# Reading a binder's surface, one replacement at a time

The surface the binder covers is a mix of loops and helix edges. One arginine offers a strong positive charge, small residues such as glycine and threonine lie beside it, and a stretch with two tyrosines, a proline and a serine offers aromatic faces and polar backbone. The target is a DUF433 domain-containing protein from the Bacteroidota/Chlorobiota group, and the binder is an antibody Fv. Every structure here is modelled, and every verdict on binding is computed from such models, not measured.

Target sequence: MTARQSIQIDPEVLGGTPVFSGTRVAIQTLFDYLETSSLNDFLEGYPSVSREQAETVIELASKLLNTFSTEYEGVA

Starting binder, heavy then light chain: VH: QVQLQQSGAELMNPGASVKISCKSTGYTFTTYFIEWVKQRPGHGLEWMGEIFPGNGKVNHNEKFKGKAIFTADASSNTAYMELSSLTSEDSAVYYCARDNYISGEGMAYWGQGTLVTVSA VL: DVLMTQTPLSLPVSLGDQASISCRSSQTPPPFQPEIRLEWYLQKPGQSPKLLIYKVSNRFSGVPDRVSGSGSGTDFTLKISRVEAEDLGVYYCFQILDTSLTFGGGTKLEIK

Structure prediction before any mutation:
């Protein structure tokens, strides 16, 4: 599952907040849960989001952070 | 202007199936949920389920799983609900409505309703 | 299964009265929702429902300021400060909790 299949970003959705594709659930809600709870707790609270969608978003965030950090270090 | 236009009234025999259409104009069909709502004579509104036409994802009220099937055709901007194995309990007005989840304004636009009558 | 309990079922009034309609959800929303999706609809005989209030307290375009919504958690209220003839009909609350979308049972606002 690709990032485009998992995420919908629309400037007008929740004031421009990205959501999981085909759901009303903001991407930020997943990360708010992960601060104090588990992925399983998030998926129980928001059944419209599939495990695959959530895991894809987590993986994407990890890859972007790694890519961003590497490019930042390389410039320095 | 946003409009939802439903197909006409249906008189059906018990055990038959019926397919109701909901044609949308005036907005991007694939970016909003279409809700389906049942209202029996003298009763309140009952949410049946929804479809997101952009990817075809369906969510049901559990009560209507196995009774109603929701589909959408993006090329014609039309959502469909098919009711199967009709009984007198299915005699109702059925509405489609668009949920504006983007702004959070809800169902500002409704179809005119489709009366389904299942003969005794 | 989420239940929306709406009271009263019938609310007879005189024109000019204040009306108050209650809606209670059987389920607490999950945490970290950016907004509460609770709406109020009015249905007049022979017509499709009309949106009045969205996100608990926001009036939809064209809805007079005598109609207001409030509430939090599981308890929500619609108030009409001075009932007019155009306010008569059946009111429904509606809650969206992810994939659980539920109407209240309805409240008929009618003349005494």
């Amino acid at each position: 599952m690709t990032a485009r299949q998992s995420i919908q970003i629309d400037p007008e959705v929740l004031g421009g907040t990205p959501v999981f594709s085909g759901t009303r659930v903001a991407i930020q809600t997943l990360f708010d849960y992960l601060e104090t709870s588990s992925l399983n707790d998030f998926l129980e609270g928001y059944p419209s989001v599939s495990r695959e969608q959530a895991e894809t978003v987590i993986e994407l965030a990890s890859k972007l952070l790694n890519t961003f950090s590497t490019e930042y270090e390389g410039v320095a | 202007q946003v409009q939802l236009q439903q197909s006409g009234a249906e008189l059906m025999n018990p055990g038959a199936s019926v397919k109701i259409s909901c044609k949308s104009t005036g907005y991007t069909f694939t970016t909003y949920f279409i809700e389906w709502v049942k209202q029996r004579p003298g009763h309140g509104l009952e949410w049946m389920g929804e479809i997101f036409p952009g990817n075809g994802k369906v969510n049901h009220n559990e009560k209507f799983k196995g009774k109603a099937i929701f589909t959408a055709d993006a090329s014609s901007n039309t959502a469909y609900m098919e009711l199967s194995s009709l009984t007198s309990e299915d005699s109702a007005v059925y509405y489609c409505a668009r949920d504006n989840y983007i702004s959070g304004e809800g169902m500002a636009y409704w179809g005119q309703g489709t009366l389904v009558t299942v003969s005794a | 299964d989420v239940l929306m309990t709406q009271t009263p079922l019938s609310l007879p009034v005189s024109l000019g009265d204040q009306a108050s309609i209650s809606c209670r959800s059987s389920q607490t929303p999950p945490p970290f929702q950016p907004e509460i999706r609770l709406e109020w609809y009015l249905q007049k005989p022979g017509q499709s429902p009309k949106l009045l209030i969205y996100k608990v307290s926001n009036r939809f375009s064209g809805v007079p300021d005598r109609v207001s919504g409030s509430g939090s958690g599981t308890d929500f209220t619609l108030k009409i400060s001075r009932v007019e003839a155009e306010d008569l009909g059946v009111y429904y609350c509606f809650q969206i909790l992810d994939t659980s979308l539920t109407f209240g049972g309805g409240t008929k606002l009618e003349i005494k």

Binder residues carry the prefix H: or L:, and target residues carry none. Numbers run straight along each chain as shown, not by an antibody scheme. At the start, H:Glu35, H:Glu50 and H:Asp99 form salt bridges with the target's Arg24, while H:Phe33 and H:Tyr101 pack against it. The light chain reaches Tyr33 and the stretch from Tyr46 to Ser48. Each mutant is compared with the parent sequence, meaning the best design so far.

## 1. Mutant at L:Pro31

Q: L:Pro31 sits in CDR-L1. What does leucine in place of L:Pro31 do?

A: The replacement is predicted to be deleterious, so the parent sequence stands. The proline packs on the target's Tyr33, and its backbone makes an H-bond to Tyr46. The model cannot place the leucine with confidence, so its contacts are unknown. Leucine is more flexible than proline, which may make this part of the loop less settled.

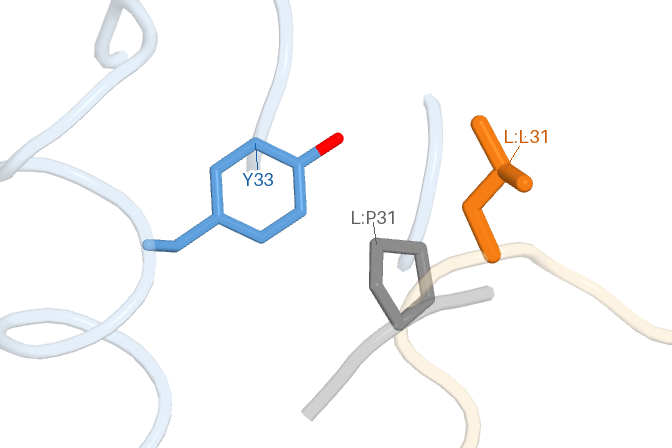
Leucine in place of L:Pro31, with the old side chain in gray, the new one in orange and the target's Tyr33 in blue. Only one of the repeated predictions is pictured each time, with dashes for its possible hydrogen bonds; the text follows the consensus of the predictions, so the two can differ.

## 2. Mutant at L:Pro30 and L:Thr99

Q: What follows from valine in place of L:Pro30, in CDR-L1, together with alanine in place of L:Thr99, in CDR-L3?

A: The pair comes out behind in the prediction, and the parent sequence is kept. L:Pro30 packs on the target's Tyr46 and L:Thr99 on its Ser48. Neither new side chain has a dependable position in the model. Alanine is smaller than threonine and may cover less of Ser48, but the two replacements arrive together and the blame cannot be divided.

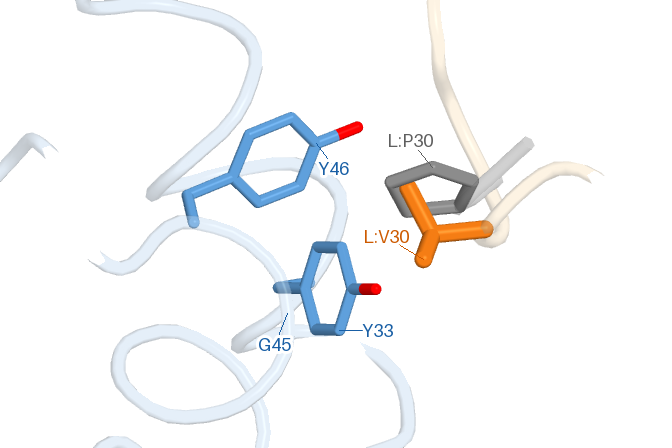
Valine in place of L:Pro30, near the target's Tyr33, Gly45 and Tyr46.

## 3. Mutant at H:Asn55 and H:Tyr101

Q: Aspartate goes in place of H:Asn55, in CDR-H2, and also in place of H:Tyr101, in CDR-H3. How does the mutant fare?

A: It is strongly disfavored by the calculation, and the parent sequence remains. H:Asn55 makes only marginal contact with the target's Ser21 and Gly22, whereas H:Tyr101 packs on Arg24. Both aspartates are placed too uncertainly to read. An acid near Arg24 might seem welcome, but here it would replace a largely nonpolar contact with a charged group, which may be the cost. Nothing separates the two effects.

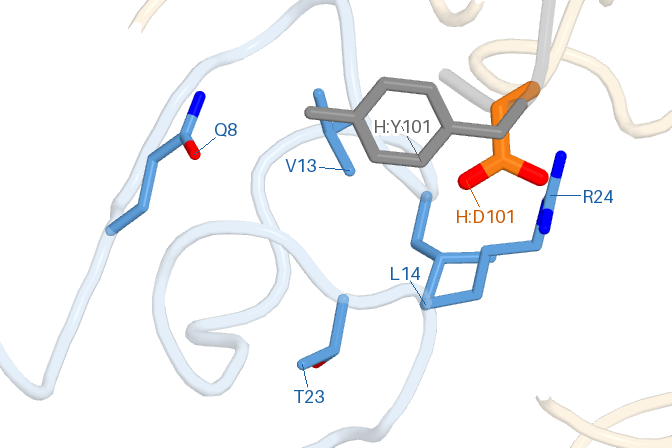
Aspartate in place of H:Tyr101, near the target's Gln8, Val13, Leu14, Thr23 and Arg24.

## 4. Mutant at H:Tyr101

Q: What does proline in place of H:Tyr101 do?

A: This replacement is predicted to be beneficial, and it becomes part of the parent sequence. Like the tyrosine, the proline packs on the target's Arg24. Nearby, H:Ile102 moves its packing from Val13 to Gln8 and Ile9, and the backbone of H:Thr31 gains an H-bond to Gln8. Proline is small, rigid and uncharged, so it may keep the useful contact while letting its neighbors settle.

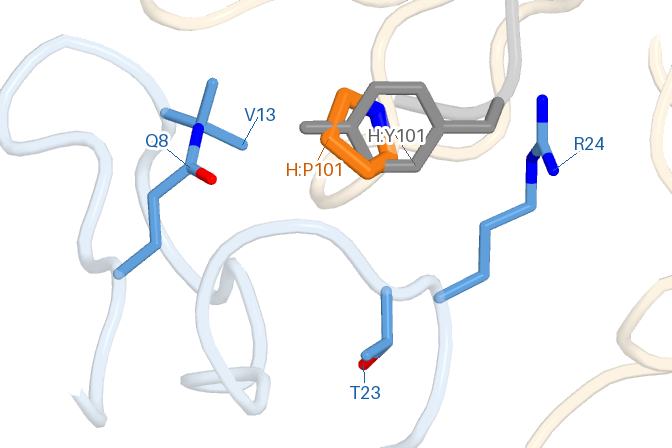
Proline in place of H:Tyr101, near the target's Gln8, Val13, Thr23 and Arg24.

## 5. Mutant at H:Pro101 and L:Pro30

Q: What do arginine in place of H:Pro101 and isoleucine in place of L:Pro30 do together?

A: The mutant is predicted to be severely deleterious, and the parent sequence does not change. The two prolines pack on the target's Arg24 and Tyr46 respectively, and the model is unsure where either new side chain goes. Arginine would bring a positive charge towards the positive Arg24, so repulsion is a likely contributor. The share owed to the isoleucine is unknown.

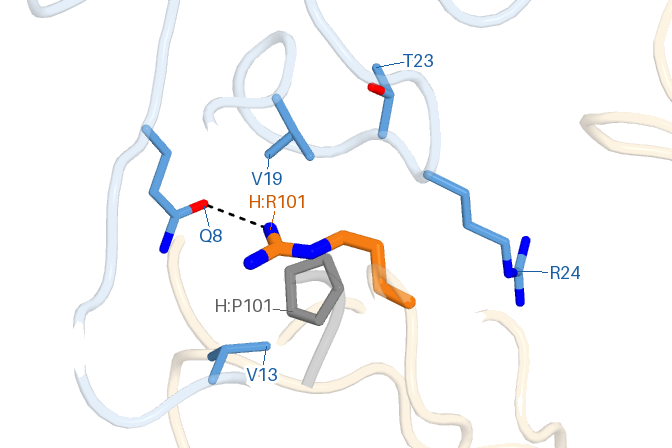
Arginine in place of H:Pro101, near the target's Gln8, Val13, Val19, Thr23 and Arg24.

## 6. Mutant at H:Ile102 and H:Ser103

Q: Further along CDR-H3, tyrosine goes in place of H:Ile102 and arginine in place of H:Ser103. What is the result?

A: The pair is favored by the calculation, and both replacements are carried forward. The tyrosine still packs on the target's Gln8, Ile9, Asp10 and Val19, and it exchanges Gly16 for Pro11. The arginine keeps the serine's packing on Val13 and adds a salt bridge with Asp10. That pairing of opposite charges may well help, though the tyrosine could matter as much.

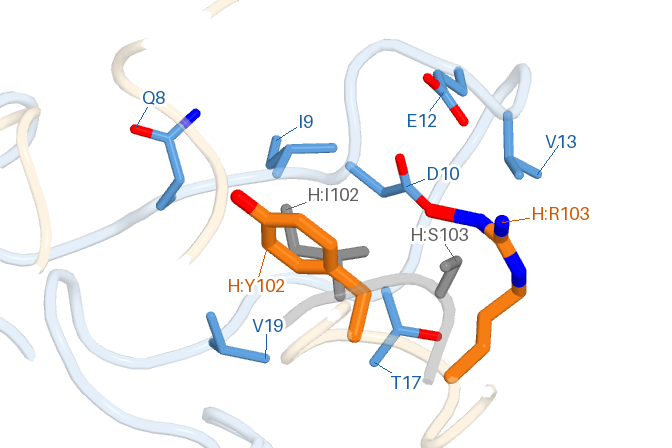
Tyrosine in place of H:Ile102 and arginine in place of H:Ser103, near the target's Gln8, Ile9, Asp10, Glu12, Val13, Thr17 and Val19.

## 7. Mutant at H:Phe52 and L:Ile96

Q: Valine goes in place of H:Phe52, in CDR-H2, and in place of L:Ile96, in CDR-L3. Does the mutant gain or lose?

A: It loses: the pair is predicted to be harmful, and the parent sequence holds. Yet the listed contacts survive, with position H:52 still on the target's Gly22 and L:96 still on Arg24. L:Asp98 and L:Leu101 even gain contacts with Arg24. The contact pattern therefore does not explain the result. Both valines are smaller than what they replace, so poorer coverage is a possible reason.

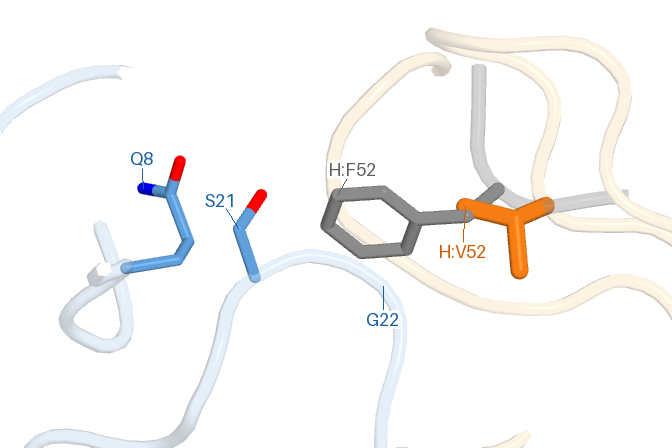
Valine in place of H:Phe52, near the target's Gln8, Ser21 and Gly22.

## 8. Mutant at H:Glu50 and H:Asn100

Q: What happens with asparagine in place of H:Glu50, in CDR-H2, and aspartate in place of H:Asn100, in CDR-H3?

A: The mutant falls far behind in the prediction, leaving the parent sequence as it was. H:Glu50 forms a salt bridge with the target's Arg24, while the asparagine scarcely reaches it. Position H:100 has no steady contact before or after. Losing a negative charge opposite Arg24 is the likeliest reason, although H:Tyr32 also loses its H-bonds to Asp10 and Glu12.

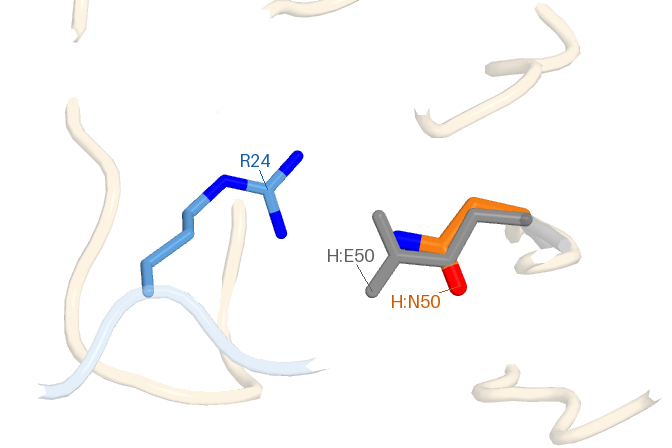
Asparagine in place of H:Glu50, near the target's Arg24.

## 9. Mutant at H:Thr31 and H:Phe52

Q: What do arginine in place of H:Thr31, in CDR-H1, and tyrosine in place of H:Phe52 do?

A: Together they are predicted to be neutral, so the parent sequence is retained. The arginine packs on the target's Gln8 and Pro11, just as the threonine does. The tyrosine stays on Gly22 and adds an H-bond to Gln8, but H:Lys57 gives up its packing on Gly22. Tyrosine keeps phenylalanine's aromatic ring, which may be why the change is tolerated.

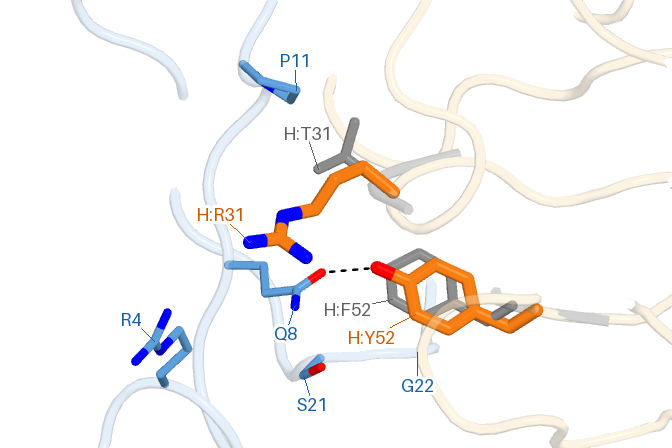
Arginine in place of H:Thr31 and tyrosine in place of H:Phe52, near the target's Arg4, Gln8, Pro11, Ser21 and Gly22.

## 10. Mutant at H:Tyr32 and H:Phe52

Q: Glycine goes in place of H:Tyr32, in CDR-H1, and histidine in place of H:Phe52. How does the pair do?

A: It is predicted to be deleterious, and the parent sequence stays. H:Tyr32 makes H-bonds to the target's Asp10 and Glu12 and packs on Pro11 and Glu12. Glycine has no side chain to do any of this, which probably accounts for part of the loss. The histidine still packs on Gly22, but its own effect cannot be isolated.

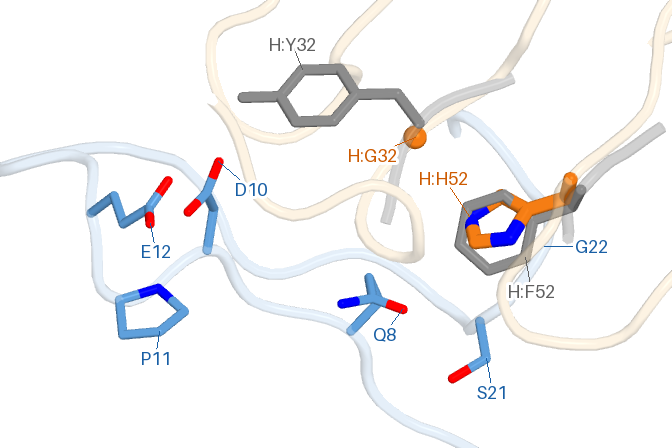
Glycine in place of H:Tyr32 and histidine in place of H:Phe52, near the target's Gln8, Asp10, Pro11, Glu12, Ser21 and Gly22.

## 11. Mutant at H:Phe52 and L:Phe32

Q: Tyrosine goes in place of H:Phe52 again, now with isoleucine in place of L:Phe32, in CDR-L1. What changes?

A: The mutant comes out ahead in the prediction, and both replacements join the parent sequence. The tyrosine packs on the target's Gly22, as the phenylalanine does. L:Phe32 packs on Tyr33; the isoleucine packs on Asp32 as well, and its backbone makes H-bonds to Tyr33 and Tyr46. The same tyrosine is neutral beside H:Arg31, which hints that the smaller isoleucine matters, without proving it.

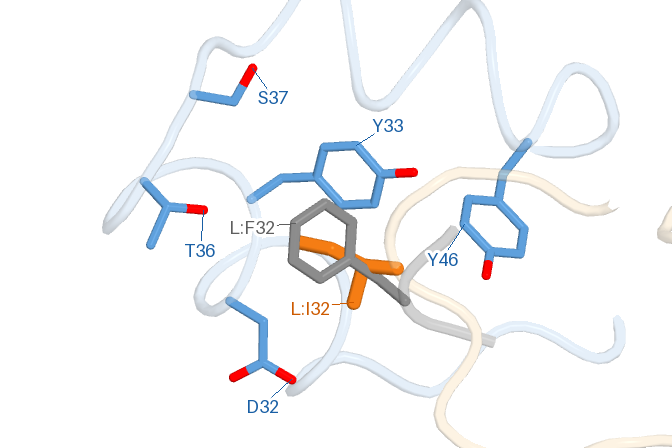
Isoleucine in place of L:Phe32, near the target's Asp32, Tyr33, Thr36, Ser37 and Tyr46.

## 12. Mutant at L:Pro31

Q: What does arginine in place of L:Pro31 do in this newer parent sequence?

A: It is predicted to be harmless but no improvement, so the proline stays. By now L:Pro31 makes only slight contact with the target's Tyr33. The arginine gains a backbone H-bond to Tyr33 and side-chain H-bonds to Thr36 and Ser37. These added contacts bring no predicted gain, perhaps because a long, flexible side chain pays a price for being held still.

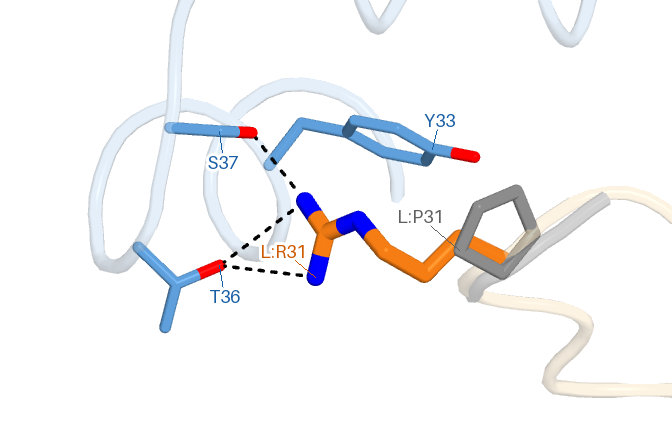
Arginine in place of L:Pro31, near the target's Tyr33, Thr36 and Ser37.

## 13. Mutant at L:Ile96 and L:Asp98

Q: In CDR-L3, asparagine goes in place of L:Ile96 and valine in place of L:Asp98. What is the outcome?

A: The pair is predicted to be highly deleterious, and the parent sequence survives unchanged. L:Ile96 packs on the target's Arg24. L:Asp98 packs on Tyr46, Pro47 and Ser48 and makes H-bonds to both the backbone and side chain of Ser48. Neither newcomer is confidently positioned. Valine's side chain cannot form H-bonds, a plausible cause of much of the damage, but the asparagine may share it.

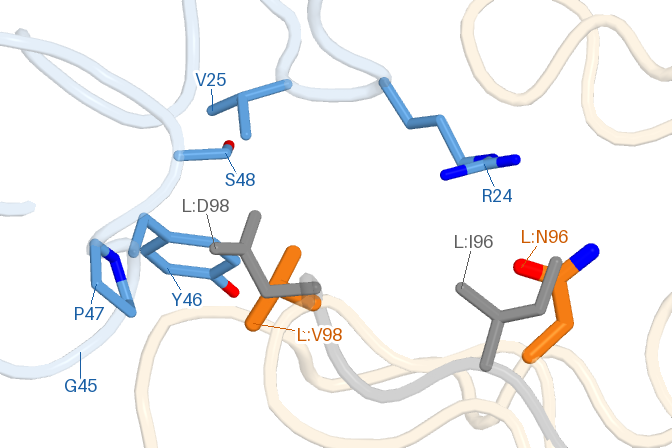
Asparagine in place of L:Ile96 and valine in place of L:Asp98, laid onto the earlier design's pose, near the target's Arg24, Val25, Gly45, Tyr46, Pro47 and Ser48.

## 14. Mutant at H:Thr31

Q: What does serine in place of H:Thr31 do?

A: The replacement is predicted to be neutral, and the threonine is kept. Threonine packs on the target's Gln8 and Pro11, while serine keeps only Pro11. The two side chains are similar, serine being one methyl group smaller, so a small effect is unsurprising.

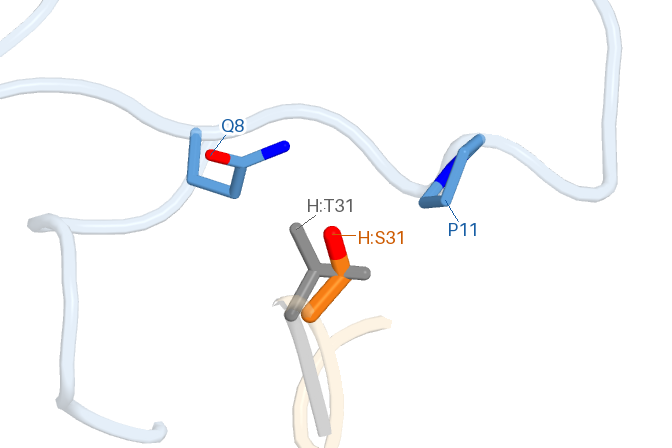
Serine in place of H:Thr31, near the target's Gln8 and Pro11.

## 15. Mutant at H:Asn55 and H:Arg98

Q: Leucine goes in place of H:Asn55, in CDR-H2, and lysine in place of H:Arg98, in CDR-H3. How do they fare?

A: Together they are predicted to be helpful, and both enter the parent sequence. H:Asn55 only grazes the target's Gly22, whereas the leucine packs on Ser21. H:Arg98 has a salt bridge with Glu12 that the lysine does not keep. Meanwhile H:Thr28 gains packing on Pro11 and a backbone H-bond to Glu12. The leucine's larger nonpolar surface may help, but the pair is never split.

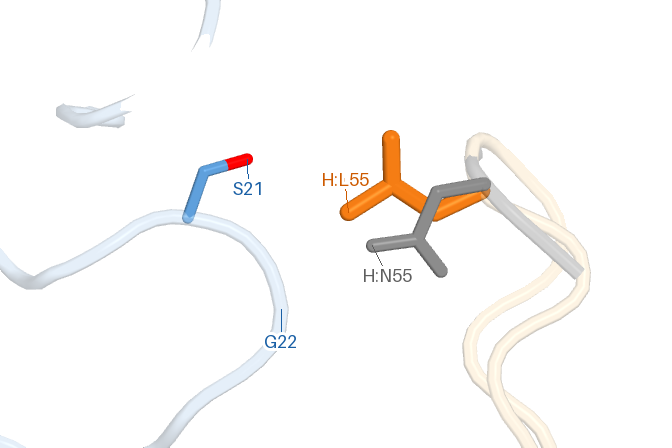
Leucine in place of H:Asn55, near the target's Ser21 and Gly22.

## 16. Mutant at H:Pro101 and L:Thr99

Q: What do threonine in place of H:Pro101 and leucine in place of L:Thr99 do?

A: The calculation finds the pair neutral, and the parent sequence is unchanged. The proline packs on the target's Arg24; the threonine makes only weak contact there and with Thr23. The leucine packs on Pro47 and Ser48, as L:Thr99 does. Both new side chains are uncharged, which may be why neither spot is badly upset.

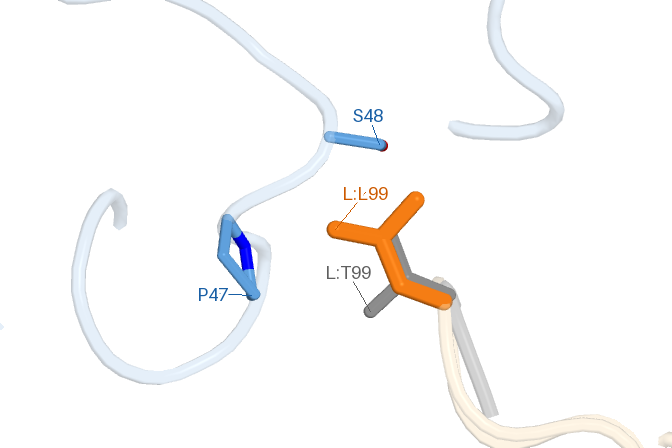
Leucine in place of L:Thr99, near the target's Pro47 and Ser48.

## The resulting design

The overall best is the mutant with H:Leu55 and H:Lys98, built on the earlier gains. It is predicted to be far better than the starting binder, and its modelled interface is confident.

Final binder, heavy then light chain: VH: QVQLQQSGAELMNPGASVKISCKSTGYTFTTYFIEWVKQRPGHGLEWMGEIYPGLGKVNHNEKFKGKAIFTADASSNTAYMELSSLTSEDSAVYYCAKDNPYRGEGMAYWGQGTLVTVSA VL: DVLMTQTPLSLPVSLGDQASISCRSSQTPPPIQPEIRLEWYLQKPGQSPKLLIYKVSNRFSGVPDRVSGSGSGTDFTLKISRVEAEDLGVYYCFQILDTSLTFGGGTKLEIK

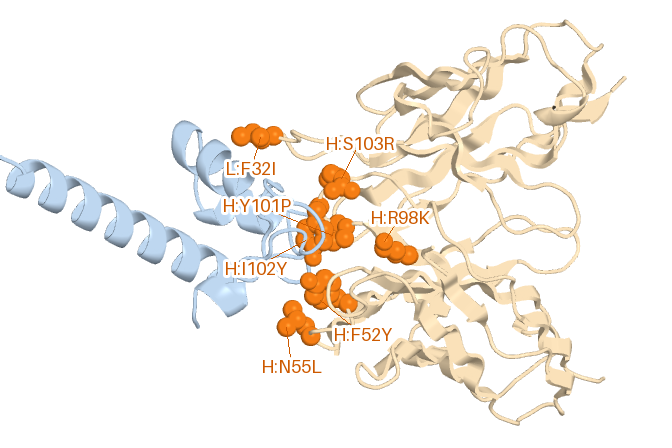
The whole final complex, with the target in pale blue, the binder in pale orange and the side chains that differ from the start as orange spheres.

## What this target wants from a binder

The predictions favor acids around the target's Arg24. H:Glu35, H:Glu50 and H:Asp99 all form salt bridges with it in the final model, and the mutant that loses the acid at H:50 falls far behind. Beside them, H:101 favors a small, uncharged residue: proline does well, threonine holds level in a pair, and aspartate and arginine each appear in heavily losing pairs.

Near Asp10, the predictions favor tyrosine at H:102 with a positive arginine at H:103, and tyrosine rather than glycine at H:32. Beside Gly22 and Ser21, they favor phenylalanine or tyrosine at H:52 over valine or histidine, and leucine at H:55, though all these comparisons come from paired replacements. H:31 is forgiving.

On the light chain, L:Asp98 is worth keeping for its H-bonds to Ser48, and L:Ile96 for its nonpolar packing on Arg24. Isoleucine suits L:32, where it meets Asp32 and Tyr33. Proline is the safest choice at L:30, and at L:31, where leucine loses but arginine is tolerated in a later parent sequence. L:99 accepts threonine or leucine.

What to avoid, then, is extra positive charge near Arg24, loss of the acids that face it, and nonpolar side chains where L:Asp98 makes its H-bonds. New contacts alone are no guarantee, since several mutants gain them without any predicted benefit.